# Minibinder design against a Burkholderiaceae DUF2059 domain-containing protein

Target sequence: MLVIWLQPLPVSAASSDARDAALAFVEQRHIGNNLASMGWIVAIRTTTFGVLSKKLGEPATSLLVHAKLDEFREKYQARWDANLASAYADFMTADELHSLVRYGSASSAVGKLRSVRNDVGREMQAASTSILESYVSDAMIAAFKEAYPASASQRR

Starting binder: VSFFDKEDLLSIFIPEAFKLYAAIKELSDEEQKEILKLLKKIGKRGGRHGVKELIKLLFDDDDEE

This is the structural model for those sequences.
Amino acid sequence: MLVIWLQPLPVSAASSDARDAALAFVEQRHIGNNLASMGWIVAIRTTTFGVLSKKLGEPATSLLVHAKLDEFREKYQARWDANLASAYADFMTADELHSLVRYGSASSAVGKLRSVRNDVGREMQAASTSILESYVSDAMIAAFKEAYPASASQRR
Amino acid sequence: VSFFDKEDLLSIFIPEAFKLYAAIKELSDEEQKEILKLLKKIGKRGGRHGVKELIKLLFDDDDEE
Repeated sequence: MLVIWLQPLPVSAASSDARDAALAFVEQRHIGNNLASMGWIVAIRTTTFGVLSKKLGEPATSLLVHAKLDEFREKYQARWDANLASAYADFMTADELHSLVRYGSASSAVGKLRSVRNDVGREMQAASTSILESYVSDAMIAAFKEAYPASASQRR
Repeated sequence: VSFFDKEDLLSIFIPEAFKLYAAIKELSDEEQKEILKLLKKIGKRGGRHGVKELIKLLFDDDDEE
């Protein structure tokens, strides 16, 4: 029963090489850009969006909320990218991830990248719900405060 | 997108509602009453999260028919 030791070791935990390659992939290929689109999907379902839509109308609310989501994205992007990199490193090798960094959509690892998408998504859900919450909350509260600025009567 | 279950959504929307409550409390009494009326309309239609928690917090300050 020594045949299994001839196979590449499974990645039972993300190796530092795979994690570093995954972070380079996520950052250099901008894979974490979905933070903003996920933020929008959550934002339109909040109570704050409903209140703003009643006050400003939906088109104006959409513009304001997109602007605030853009403003706050940088505060959370690095942690989002790190968690996304960790998730990819659990399912892909350093060599595959380096190939994606170097060659992008021409990489031979693109098929593997597609095959692990759902597994990566589940890990992101588990690891990054709090990041998404904080991101959306910051943006929505800033949008609310712009639509409802403090008045002089509030200083009393 | 399809990442988030109902339990995950509660973990997002409940803290957001508390932050919204704090922001509403910085407004004039008249604006707070206006927003409470909007929240009741939004809650009747459904589809938005955090409305019940926010209405409960605001009822401690002013009760409307």

Every structure and binding outcome here comes from computation, and nothing has been measured.

## Trial 1

The binder bearing Asp8Thr is predicted to outperform the starting sequence. This first-helix position keeps its hydrogen bond and packing with target Gln125 and now also meets Thr129. Threonine probably suits the spot because it pairs a hydroxyl with a methyl group for packing. The edit carries forward into the parent sequence.

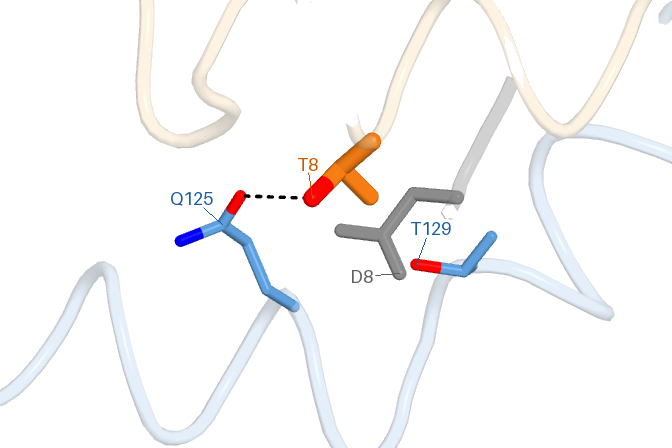
Asp8Thr beside target Gln125 and Thr129, with the old side chain gray, the new one orange and target residues blue. Only one of the repeated predictions is pictured each time, with dashes for its possible hydrogen bonds; the description keeps to bonds found in a majority of the models.

## Trial 2

Given Phe4His, Asp5His, Phe13His and Glu16Ser, predicted binding drops sharply. The variant has no reliable placement and is discarded. In the parent sequence, Phe4 lies against target Met38, Trp80 and Leu132, and Phe13 against Val42, Arg45 and Thr46. Smaller, more polar histidines may serve these surfaces poorly, though no edit is isolated.

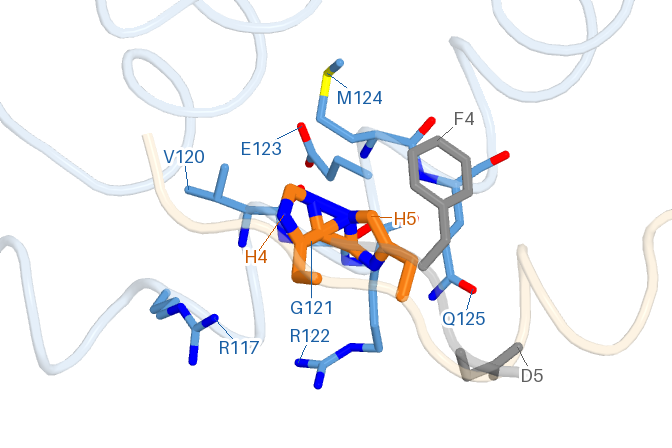
Phe4His and Asp5His, overlaid on the earlier pose, near target Gly121, Met124 and Gln125.

## Trial 3

Together, Phe3Tyr, Arg45Asp and His49Gly improve predicted binding. Tyr3 keeps the ring's packing on target Leu84, Gly121 and Met124, adds Met38 and Trp80, and hydrogen-bonds to Asn34. Binder Arg45 and His49 lack stable contacts, whereas Asp45 forms a salt bridge with target Lys54 and Gly49 a backbone hydrogen bond to Thr47. Any of these could contribute, and all three are kept.

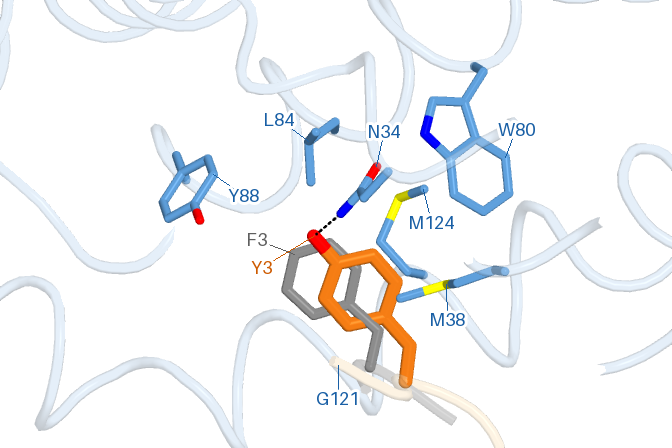
Phe3Tyr among target Asn34, Met38, Trp80, Leu84 and Met124.

## Trial 4

The pair Glu16Phe and Ile24Met is a large step backward in predicted binding. Phe16 reaches target Val136, Ser137 and Met140 but gives up glutamate's hydrogen bond to Thr48, and binder Lys19 loses its salt bridge to target Glu133. Met24 meets target Phe144 as isoleucine does. The added packing may not repay the lost polar bonds, and neither edit stays.

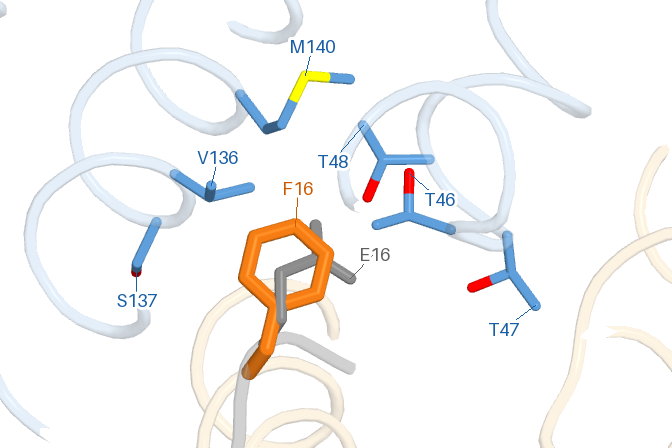
Glu16Phe near target Thr46, Thr48, Val136, Ser137 and Met140.

## Trial 5

The affinity computed for Leu9Ala, Leu20Phe, Glu31Gln and Leu39Phe trails far behind that of the parent sequence, which stands. No dependable complex emerges. Binder Leu9 and Glu31 only graze the target, but Leu20 fits against its Thr47, Thr48 and Phe144, and Leu39 against Val51. Crowding by the bulkier rings is one possible cause.

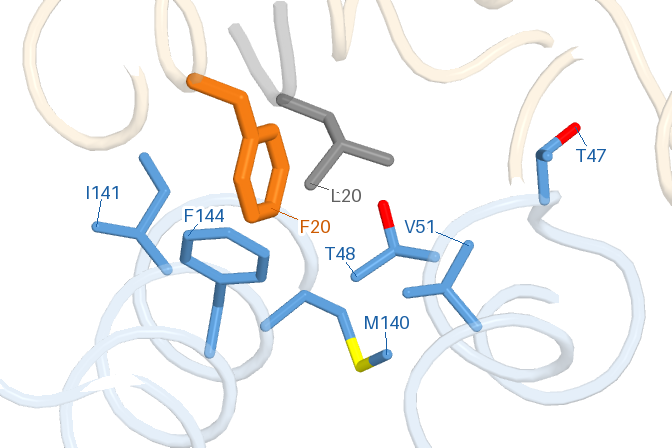
Leu20Phe near target Thr47, Thr48, Ile141 and Phe144.

## Trial 6

Combining Asp5Val, Glu16His and Leu27Pro greatly weakens predicted affinity. The pose becomes uncertain, and the set is dropped. Histidine replaces the carboxylate bonded to target Thr48, while proline constrains the loop where binder Leu27 meets target Phe144 and Tyr148. Either could matter, and Val5 cannot be excluded.

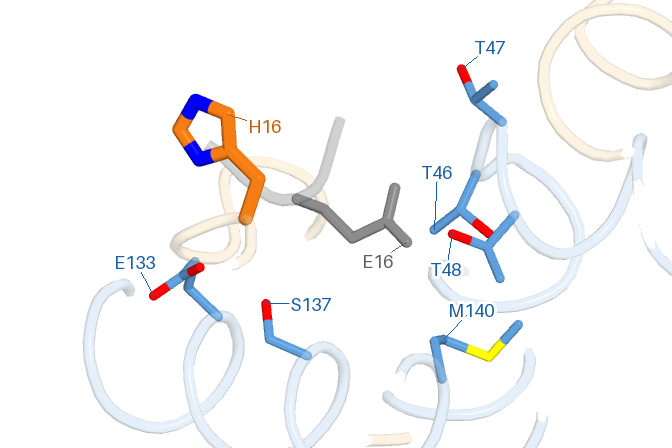
Glu16His, overlaid on the earlier pose, near target Thr46, Thr48 and Ser137.

## Trial 7

The binder bearing Ile24Phe is predicted to underperform the parent sequence. Isoleucine rests against target Phe144, whereas the larger ring only brushes it. Shape seems to count for more than hydrophobic bulk here, and a backbone bond gained between binder Gly49 and target Thr47 does not compensate. Ile24 stays.

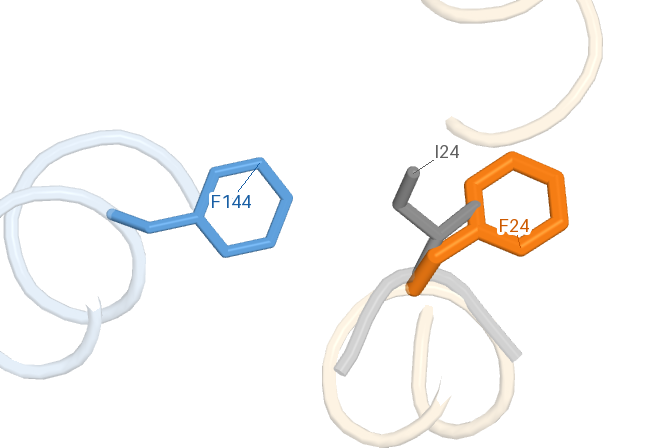
Ile24Phe beside target Phe144.

## Trial 8

With Asp5Ser, Tyr21Phe, Lys41Glu and Arg48Tyr, predicted binding rises. Tyr48 trades arginine's hydrogen bonds to the target backbone at Ile44 and Thr46 for broader packing across Arg45, Thr46, Phe49 and Gly50. Ser5 preserves the backbone bond to target Gln125, position 21 remains off the interface, and position 41 still just skims target Lys54. Tyr48 is the most visible change but is not tested alone. All four enter the parent sequence.

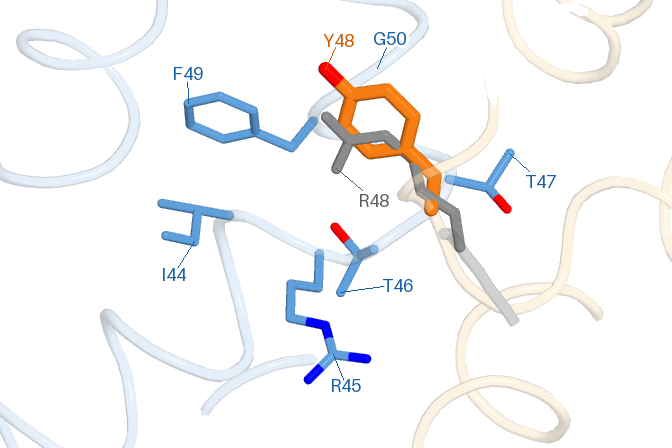
Arg48Tyr against target Arg45, Thr46, Phe49 and Gly50.

## Trial 9

Together, Tyr3Arg, Lys25Met, Leu27Ile and Gly50Asn severely weaken predicted binding. Arg3 holds none of tyrosine's contacts, the binder shifts, and its Phe4 leaves target Met38, Trp80 and Gln125. Ile27 still meets target Phe144 and Tyr148, while Met25 and Asn50 make no lasting contact. A charged chain in a largely hydrophobic site is the likeliest cause. None is kept.

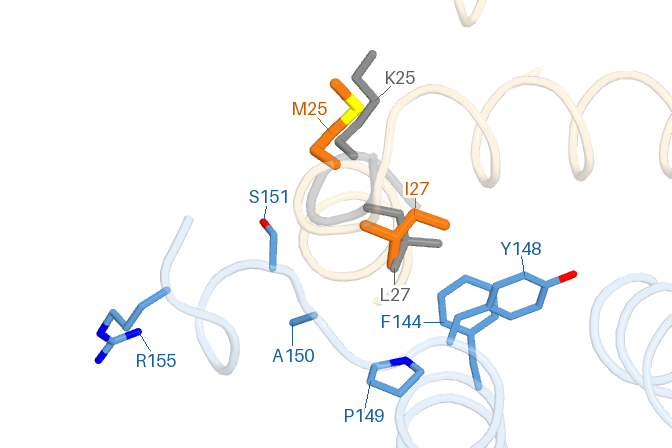
Leu27Ile and Lys25Met near target Phe144 and Tyr148.

## Trial 10

In terms of predicted binding, Pro15Arg with Val51Ala is neither a clear gain nor a clear loss. Arg15 lies against target Glu133 as proline does. Binder Ala51 keeps the backbone bond to target Thr47 but loses valine's packing there. The edits may each matter little or may cancel, and the parent sequence stands.

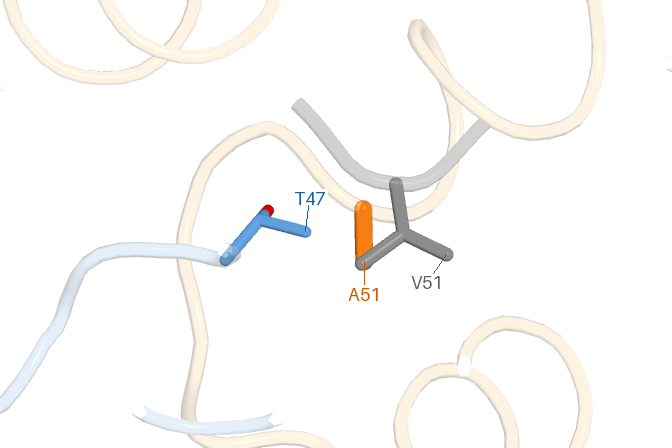
Val51Ala beside target Thr47.

## Trial 11

The affinity expected from Phe4Asn, Ile12Glu and Glu34His falls far below that of the parent sequence. No trustworthy pose results, and the edits are discarded. Binder Phe4 and Ile12 both cover target Thr129 and Leu132, so polar replacements probably strip this patch of its partners. Glu12 could also repel target Glu133. Binder Glu34 is peripheral.

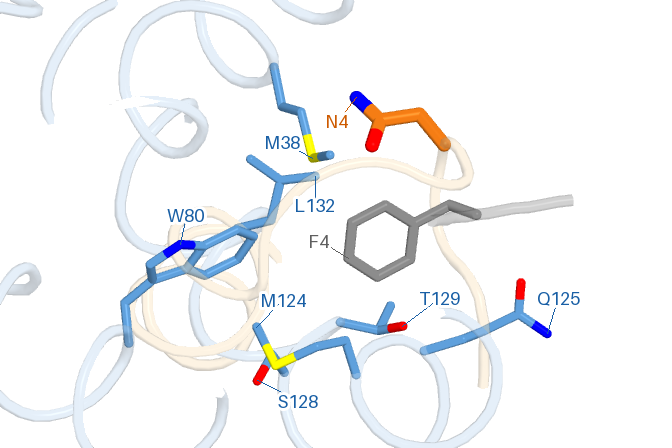
Phe4Asn, overlaid on the earlier pose, near target Met38, Trp80, Thr129 and Leu132.

## Trial 12

The set Tyr3His, Ile12Ser, Leu38Val and Gly49Phe sharply lowers predicted affinity. His3 loses tyrosine's contacts, and Ser12 leaves target Leu132 and only grazes Thr129 and Glu133. The salt bridges from binder Lys19 and Asp45 also disappear. Val38 still meets target Lys54 and Phe49 of the binder retains its backbone bonds, so suspicion falls on positions 3 and 12. The set is dropped.

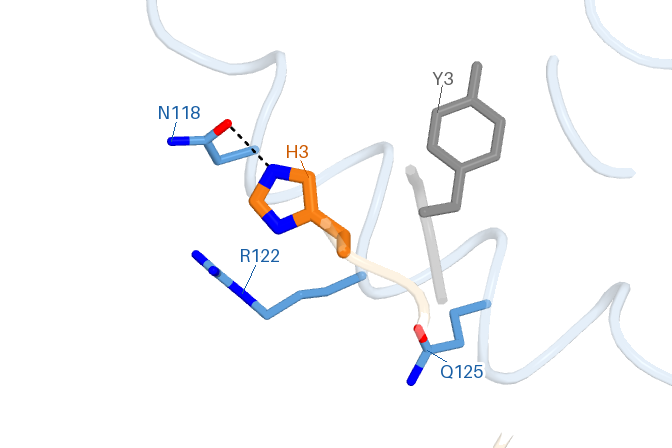
Tyr3His, with the old binder overlaid on the new pose, near target Asn118, Arg122 and Gln125.

## Trial 13

The binder bearing Ile24Thr, Ile42Ala and Gly49Asn is predicted to do worse than the parent sequence. Thr24 makes only marginal contact with target Phe144, and Ala42 keeps Gly50 but loses Lys54. Asn49 preserves the backbone bonds to target Arg45 and Thr47. Thinner packing may explain the decline, despite a new salt bridge between binder Glu34 and target Lys55. None carries forward.

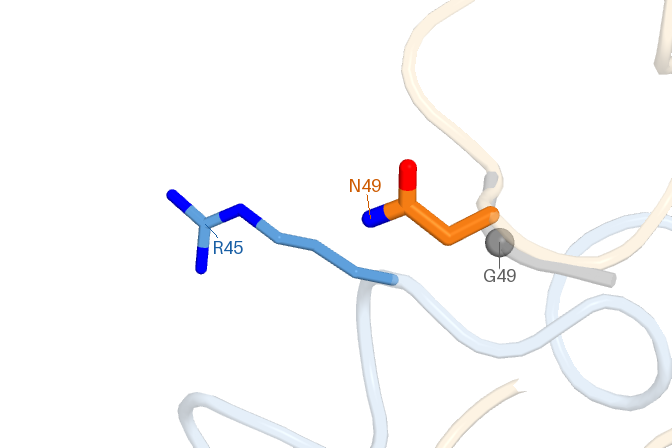
Gly49Asn beside target Arg45.

## Trial 14

Given Leu54Phe, predicted binding drops steeply. This leucine in the binder's third helix scarcely reaches target Thr47, and phenylalanine makes no stable contact. Elsewhere, binder Leu20 loses target Ile141, Tyr48 loses target Thr46, and Gly49 loses its backbone bond to target Arg45. The ring may disturb the binder's own packing and displace these residues. Leu54 stays.

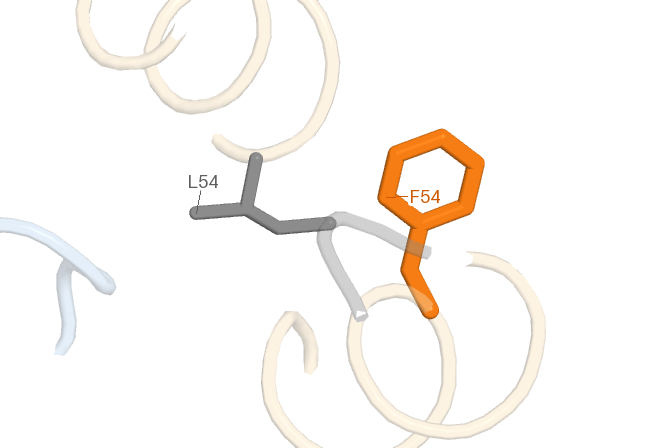
Leu54Phe, with the old binder overlaid on the new pose and no target residue close enough to draw.

## Trial 15

Together, Tyr3Phe, Leu20Glu, Leu38Met and Leu54Ile greatly weaken predicted binding. The variant lacks a credible pose and is set aside. Glu20 puts a charge where leucine covers target Ile141 and Phe144, making it the leading suspect. Phe3 cannot bond to target Asn34, but earlier designs dock with it. The effects of binder Met38 and Ile54 remain unresolved.

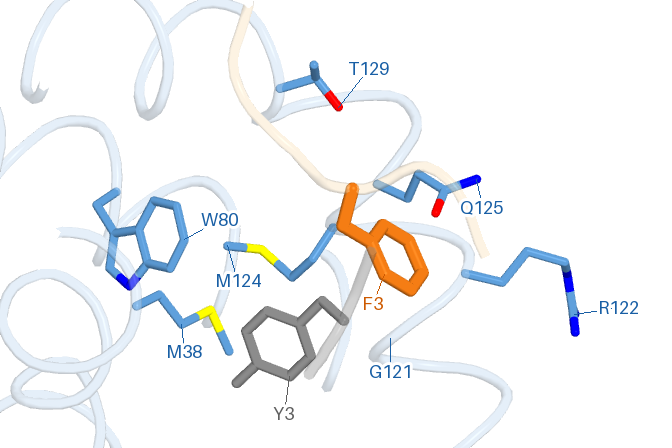
Tyr3Phe, overlaid on the earlier pose, near target Met38, Trp80, Gly121 and Met124.

## Trial 16

For predicted binding, Val1Asn with Pro15Arg is an improvement over the parent sequence. Position 1 stays clear of the target and position 15 still lies against its Glu133, so the contacts do not explain the gain. Arginine may favor the helix or complement the nearby negative charge, yet it brings no net gain alongside Val51Ala in trial 10. Both edits are kept.

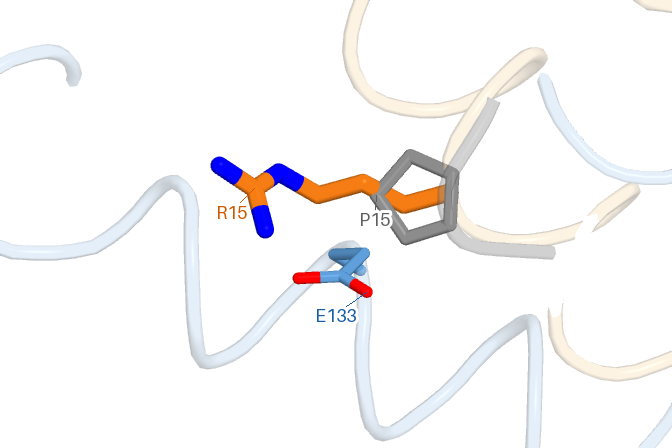
Pro15Arg beside target Glu133.

## Trial 17

The affinity computed for Glu31Asp, Ile42Ala and Glu65Gln roughly equals that of the parent sequence, which is retained. Asp31 settles more closely on target Tyr148, Ala42 again loses target Lys54, and Gln65 stays off the interface. Binder Glu34 gains a salt bridge to target Lys55, while Ile12 loses target Leu132. Tolerance of Ala42 here points toward Thr24 or Asn49 as the problem in trial 13.

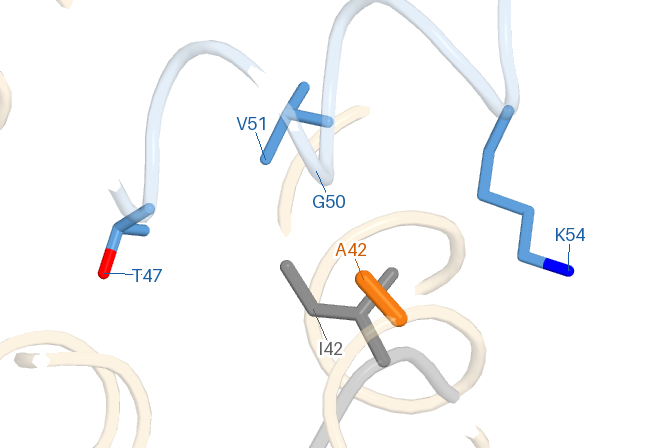
Ile42Ala near target Thr47, Gly50, Val51 and Lys54.

## The resulting design

The best design is that of trial 16, with a confidently modelled interface and far better predicted binding than the start. It carries Val1Asn, Phe3Tyr, Asp5Ser, Asp8Thr, Pro15Arg, Tyr21Phe, Lys41Glu, Arg45Asp, Arg48Tyr and His49Gly.

Final sequence: NSYFSKETLLSIFIREAFKLFAAIKELSDEEQKEILKLLKEIGKDGGYGGVKELIKLLFDDDDEE

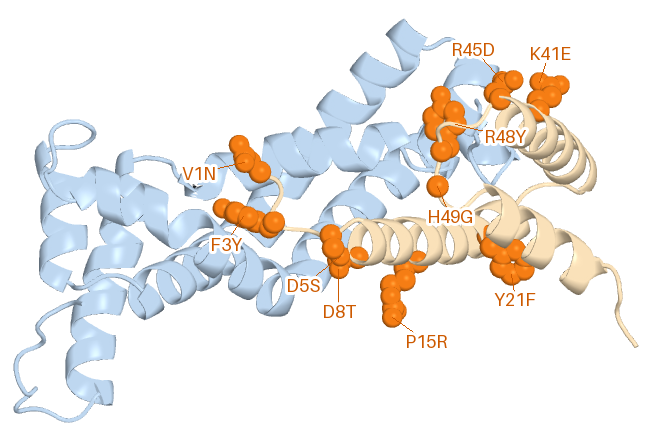
The whole final complex, with the target pale blue, the binder pale orange and side chains that differ from the start as orange spheres.

## What this target wants

The predictions favor aromatic rings at binder positions 3 and 4, against target Met38 and Trp80, with Tyr3 also bonding to Asn34. Next to them, binder Thr8, the only gain traced to a single edit, offers a small polar side chain that also packs on target Gln125 and Thr129.

Along the first helix, the favored designs keep hydrophobic Ile12 on target Leu132, Phe13 on target Val42, and Leu20 and Ile24 on target Phe144. Binder Leu27 and Ile35 extend that cover to target Tyr148. Binder Glu16 supplies a hydrogen bond to target Thr48, and every variant replacing it fares much worse, though always with other edits.

Farther along, the models favor acidic Asp45 facing target Lys54, aromatic Tyr48 across target residues 45 to 50, and a loop whose backbone at positions 49 and 51 bonds to target Thr47. These preferences come from combined edits and are less certain.

The predictions argue against polar or charged replacements at binder positions 3, 4, 12, 13 and 20, again on evidence from combinations. The clearest warnings are against phenylalanine in place of binder Ile24 or Leu54: each lowers predicted binding on its own, even though Leu54 hardly reaches the target.